Mutations in a nanobody directed at a DUF302 domain

An arginine flanked by acidic and nonpolar residues marks the helical face of the target, a DUF302 domain-containing protein from Hyellaceae. All structures and binding outcomes here come from computational prediction, and none has been measured in an experiment.

Target sequence: MNSSLKFFLPILAISLASYGMNLQDNGLVTLASPYSVKETSDRLSAMIDEKSLTLFARIDHSKNAQNADLELNPTELLIFGNPQVGTPLMNCSITTAIDLPQKILVYQDEDRQTQIAYNQPEYLKQRHNIQGCDQVLDKVHTALKGIAEAATK

Starting nanobody: QVQLQESGGGLVQAGGSLRLSCAASGNLSGVVLMGWYRQAPGKEREFVAGIFSDGVTFYADSVKGRFTISRDNAKNTVYLQMNSLKPEDTAVYYCAVDISSDDSSGLLKKYWGQGTQVTVSS

Predicted complex (target, then binder):
Amino acid sequence: MNSSLKFFLPILAISLASYGMNLQDNGLVTLASPYSVKETSDRLSAMIDEKSLTLFARIDHSKNAQNADLELNPTELLIFGNPQVGTPLMNCSITTAIDLPQKILVYQDEDRQTQIAYNQPEYLKQRHNIQGCDQVLDKVHTALKGIAEAATK
Amino acid sequence: QVQLQESGGGLVQAGGSLRLSCAASGNLSGVVLMGWYRQAPGKEREFVAGIFSDGVTFYADSVKGRFTISRDNAKNTVYLQMNSLKPEDTAVYYCAVDISSDDSSGLLKKYWGQGTQVTVSS
């Protein structure tokens, strides 16, 4: 085996392995959408309203980047919630508030495929050591899954 | 800019059926969703059924299997077929449409009909 190839491979492998391990468990659920980022965000916004949730903000990161003369693939963040669900979670662990209200990210990936992503409720539970709120976490799980699936059909 | 006109409400015995219609007119470019809501006396308005512009439908749990939403694109009309009606279905039923917005907020613009009364007697 060529020794110069082994020099190159170990350096890259160390960097790639560290990067790859951080990406294997990032606490996100992802789901592909057959619609554009704007259409997917519009459909999610409609579903959030239909579920009697409040849409607090719709942030267009790619428009903000364009206004700063920077490039970013289409990327939008929907921030929404309901204090009937969020307050019990925060009472179980107040640090959960840093991850609330709930958010759904809509973005175009490197293959120009529209994706959505949101925080796994189990990620929130583990991160904040939430105990005694499994029924609320199940409601959050069901709502996020239902909104995402309905908007991407 | 968008006008919605509901029809088909009325009085019906429990177990009966009604079909609601909602005719939409005006600038209908950018429709995301058309749907039905209802409001019983003393209660908050609640979602009943919706249909996306591409025909995908969804329903509130309380009406699944009994109600069917459909659309006639040529007439810009959405329908709600209500079967196996119960006294709990008594409400004013509202048609609504969500329109995609180009303004800086990105928020949808929602238009409402005036409502049609459905009364289900036991």

Residues are numbered sequentially along each chain, without an antibody numbering scheme. Every mutation is in the nanobody, and each mutant is built on and compared with the template, the best design at that point.

(1) F52K replaces a CDR2 phenylalanine that rests against target Arg43 and Met47. The calculation strongly disfavors the mutant, and no reliable binding arrangement emerges. Lysine probably suits this spot poorly because it removes a broad nonpolar surface from the methionine and brings a positive charge near the arginine.

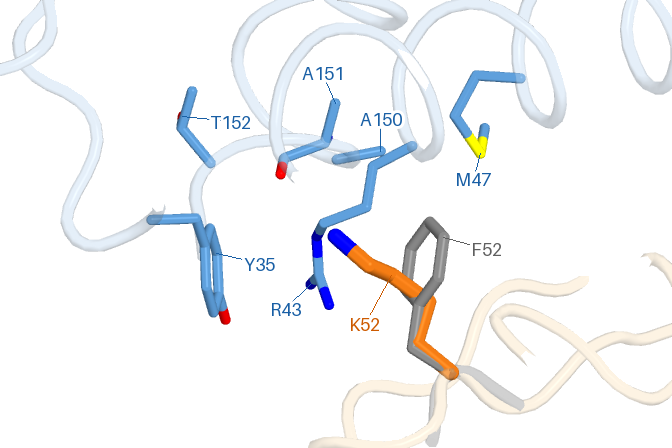
F52K laid onto the template's pose near target Arg43 and Met47, with the old side chain in gray, the new one in orange and target residues in blue. Throughout, dashed lines are the polar contacts of just the one model drawn; the text follows the consensus of the predictions, so the two can differ.

(2) F52Q/L107P changes the same phenylalanine along with CDR3 Leu107, which touches target Leu55. This pair is also strongly disfavored, leaving the nanobody's placement uncertain. Glutamine is uncharged but lacks the aromatic face, while proline restricts the backbone and cannot donate a backbone hydrogen bond. Either could be responsible.

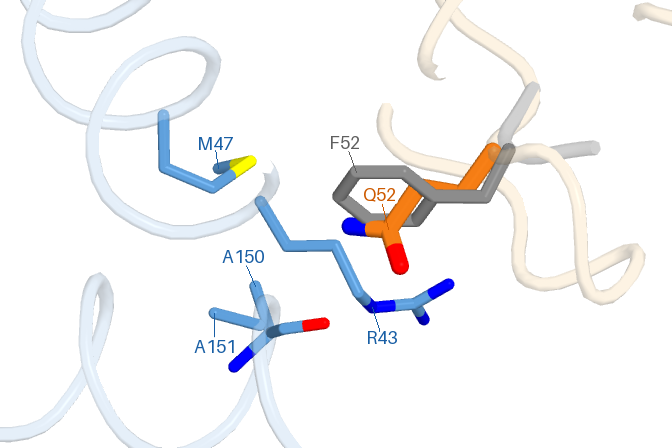
F52Q laid onto the template's pose, with target Arg43, Met47, Ala150 and Ala151.

(3) D98H/S105D alters two CDR3 residues: Asp98, which lies near the like-charged target Glu50, and Ser105, which grazes target Arg58. The calculation favors this mutant, and it becomes the template. His98 sits against target Ala46 and hydrogen-bonds to target Asp49, while Asp105 still only brushes Arg58. Trading repulsion for a hydrogen bond is a plausible explanation, although neither mutation is tested alone.

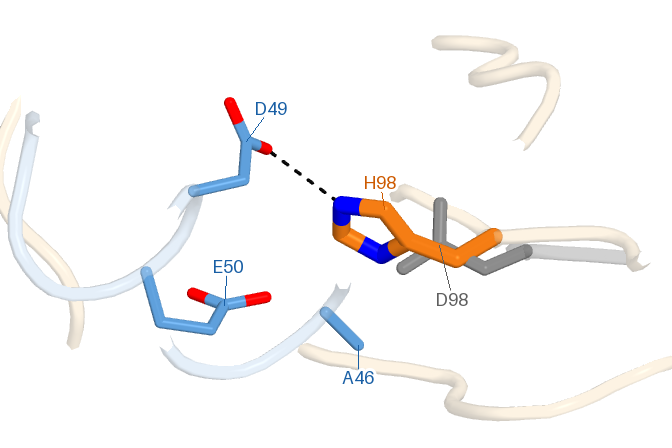
D98H beside target Ala46, Asp49 and Glu50.

(4) S104P/L107M changes Ser104, which has no persistent contact with the target, and Leu107, which lies on target Leu55. The mutant is favored and is carried forward as the template. Met107 reaches both Leu55 and Ala57 on the target strand, suggesting that a longer, flexible side chain covers this nonpolar patch more fully. Pro104 stays off the target but may stiffen the loop, so the gain belongs to the pair.

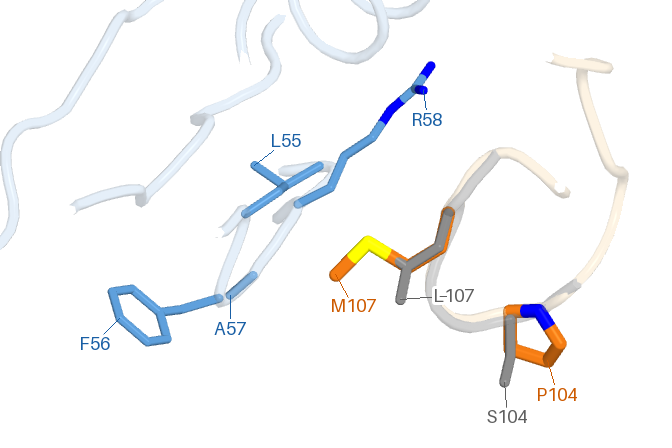
L107M and S104P, with target strand residues Leu55 to Arg58.

(5) D54W replaces a CDR2 aspartate that hydrogen-bonds to target Tyr35 and forms a salt bridge with target Arg43. It is strongly disfavored by the calculation, which yields no dependable complex. Tryptophan cannot reproduce the charge pairing, and its bulk may be hard to accommodate.

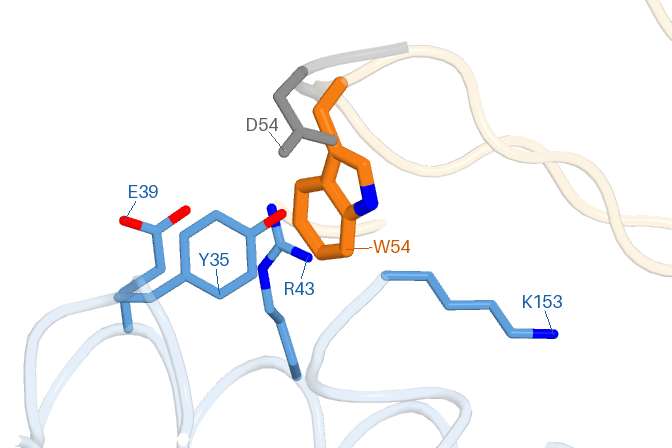
D54W near target Tyr35, Glu39, Arg43 and Lys153.

(6) G106E adds a side chain to a CDR3 glycine whose backbone hydrogen-bonds to target Arg58. The calculation strongly disfavors it. Glu106 makes no lasting target contact, and the neighboring Met107 shifts from target Leu55 and Ala57 onto Arg58. An acid might seem a good partner for arginine, but the loop probably needs glycine's small size or backbone freedom to lie along the strand.

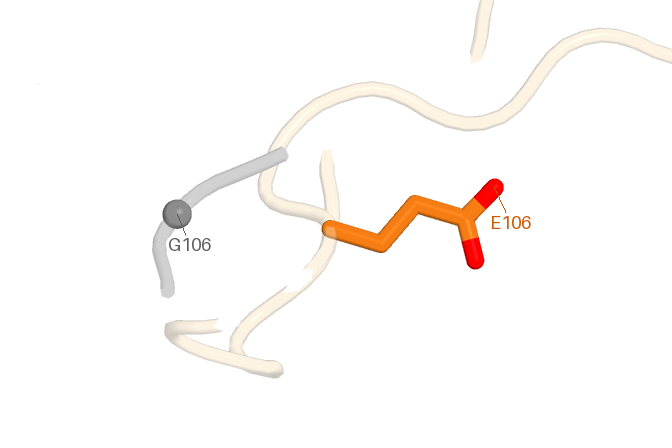
G106E with the template laid onto the new pose and no target residue near enough to draw.

(7) D54N/L108M changes Asp54, the partner of target Tyr35 and Arg43, and CDR3 Leu108, which lies against target Asp42, Ser45 and Ala46. This combination is disfavored. Asn54 keeps the hydrogen bond but loses the salt bridge, whereas Met108 retains the leucine's contacts. Elsewhere, nanobody Ser101 gains a backbone hydrogen bond to target Lys38, and nanobody Tyr37 stops packing against target Glu50. The missing charge at position 54 is the likeliest cause, though a cost from Met108 cannot be excluded.

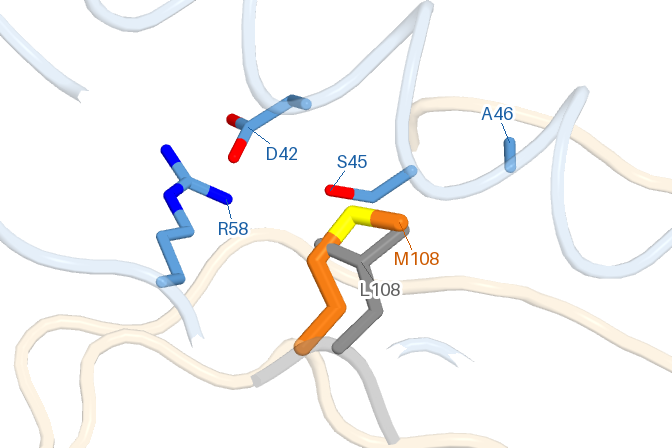
L108M with target Asp42, Ser45, Ala46 and Arg58.

(8) F58M replaces a CDR2 phenylalanine in contact with target Met47 and Glu50. The calculation is essentially indifferent, and the template stays. Met58 touches only Met47, which suggests that the ring's contact with Glu50 contributes little.

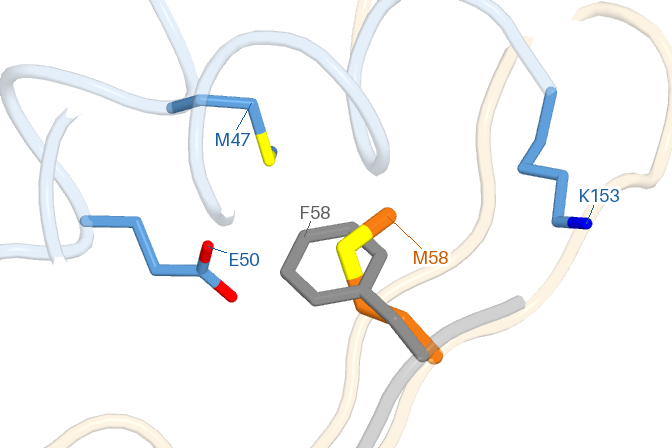
F58M near target Met47, Glu50 and Lys153.

(9) L33W/S100I alters CDR1 Leu33, which contacts target Ala46 and Glu50, and CDR3 Ser100, which hydrogen-bonds to target Lys38 and Asp42. The mutant is strongly disfavored and has no trustworthy placement on the target. Tryptophan may crowd the helix, and isoleucine lacks a hydroxyl to offer the two charged residues. Their effects cannot be separated.

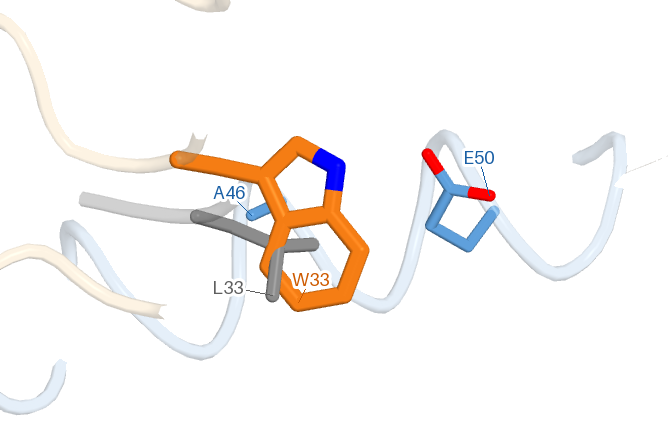
L33W beside target Ala46 and Glu50.

(10) T57D changes a CDR2 threonine whose backbone hydrogen-bonds to target Lys153. The mutant is neither favored nor disfavored and is not kept. Asp57 makes only glancing contact with the lysine and forms no salt bridge, so the original hydrogen bond appears dispensable.

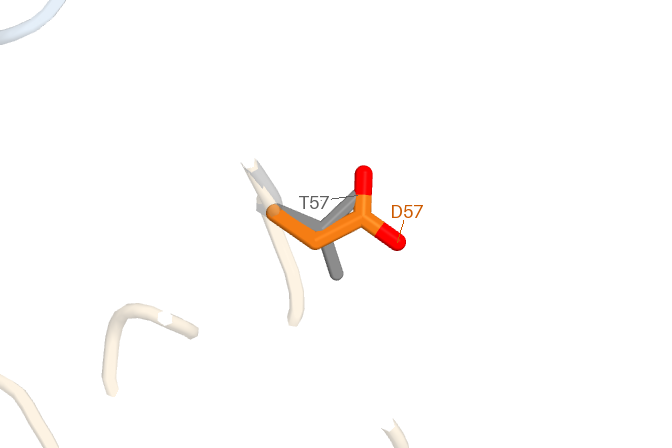
T57D, with no target residue near enough to draw.

(11) D54W/L108N replaces both the aspartate paired with target Tyr35 and Arg43 and the leucine covering target Asp42, Ser45 and Ala46. The calculation strongly disfavors the pair and settles on no clear binding mode. Because D54W does the same alone, the result says little about asparagine at position 108.

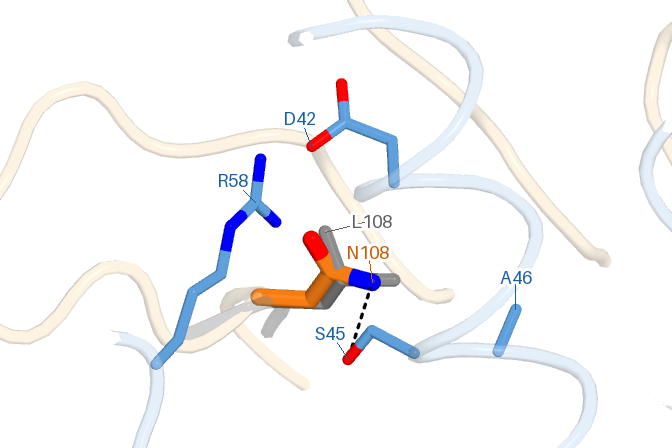
L108N with target Asp42, Ser45, Ala46 and Arg58.

(12) F52A/D54Q changes two CDR2 residues that share target Arg43, with Phe52 also touching target Met47 and Asp54 bonding to target Tyr35. The mutant is strongly disfavored, and its docking is uncertain. Losing both the ring and the negative charge probably leaves Arg43 poorly matched, although the share of each is unknown.

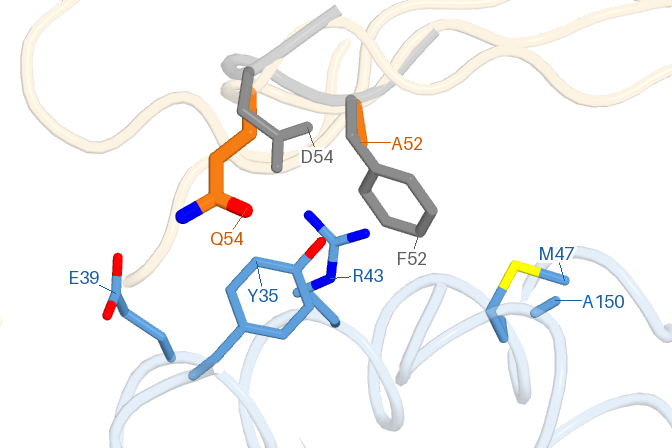
F52A and D54Q laid onto the template's pose near target Tyr35, Arg43 and Met47.

(13) F58D puts an acid in place of the phenylalanine touching target Met47 and Glu50. Favored by the calculation, this mutant becomes the template. Asp58 gives up the ring's contacts and sits near the like-charged Glu50. Nanobody Leu33 and Tyr37 also lose their contacts with Glu50, including a hydrogen bond from the tyrosine. These changes do not explain the gain.

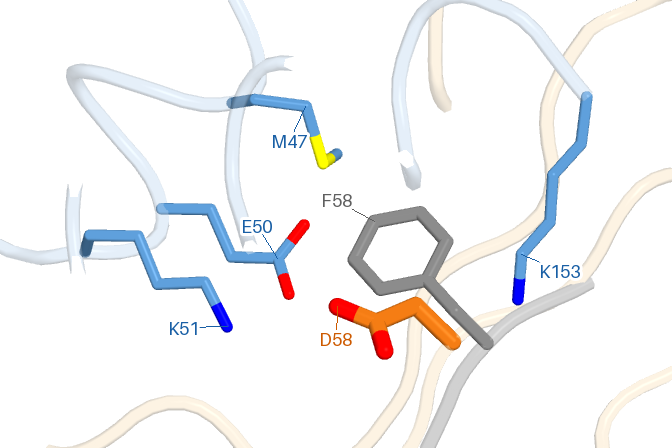
F58D with target Met47, Glu50, Lys51 and Lys153.

(14) D58E/D105K lengthens the acid near target Glu50 and reverses the charge of Asp105, which skims target Arg58. The calculation disfavors the mutant. Glu58 forms a salt bridge with target Lys153, and Lys105 remains at the fringe of Arg58. Nanobody Leu33 regains contact with Glu50, while His98 no longer packs against target Asp49. Repulsion between Lys105 and Arg58 may contribute, but neither mutation is isolated, and a new salt bridge evidently does not guarantee improvement.

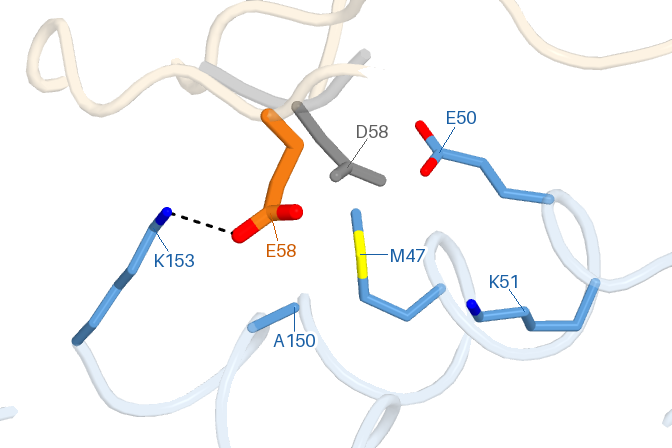
D58E near target Glu50, Lys51 and Lys153.

(15) D54W, now in the template carrying Asp58, again replaces the aspartate bonded to target Tyr35 and Arg43. It is strongly disfavored. Trp54 leans on Arg43 but makes neither polar interaction. Nanobody Val32 and Phe52 lose Arg43, with Phe52 moving to target Ala46 and Glu50. Nanobody Leu33 leaves Ala46, and Tyr37 gains a hydrogen bond to target Asp49. The rearrangement suggests that Asp54 helps hold the nanobody in register on the helix.

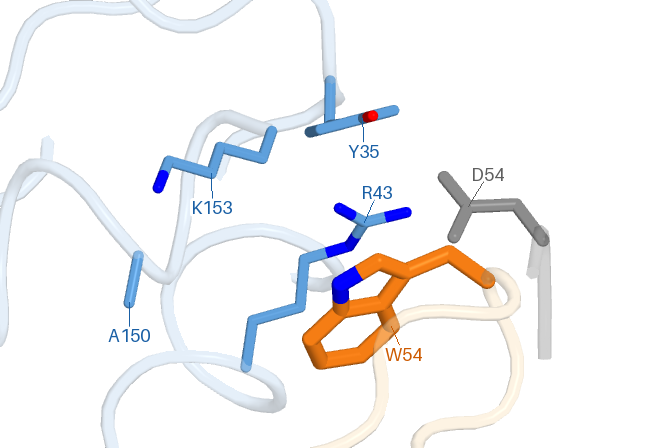
D54W with target Tyr35, Arg43, Ala150 and Lys153.

The best design overall is mutant 13, which carries F58D/D98H/S104P/S105D/L107M. The calculation strongly favors it over the starting nanobody and predicts its interface with confidence.

Final nanobody: QVQLQESGGGLVQAGGSLRLSCAASGNLSGVVLMGWYRQAPGKEREFVAGIFSDGVTDYADSVKGRFTISRDNAKNTVYLQMNSLKPEDTAVYYCAVHISSDDPDGMLKKYWGQGTQVTVSS

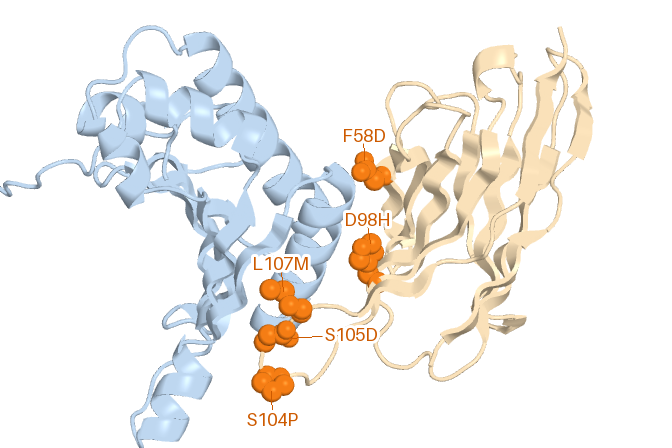
The final complex, with the target in pale blue, the nanobody in pale orange and side chains that differ from the start as orange spheres.

The predictions favor a binder that meets target Arg43 with an aromatic ring at position 52, also covering target Met47, and an aspartate at 54, also bonding to target Tyr35. Along the helix, the favored design keeps Val32, Leu33 and Leu108 for packing and the small, polar Ser100 for target Lys38 and Asp42. It meets target Asp49 with His98 and Lys110. At the target strand, the predictions favor glycine at 106 and, alongside Pro104, methionine at 107 over Leu55 and Ala57. Position 58 needs no ring, and aspartate is preferred there for reasons the contacts leave open.

The changes to avoid are removing the ring at 52, putting a bulky or uncharged residue at 54, and placing glutamate at 106. Paired mutations also suggest caution with tryptophan at 33, a nonpolar residue at 100, an acid at 98 and a positive charge at 105.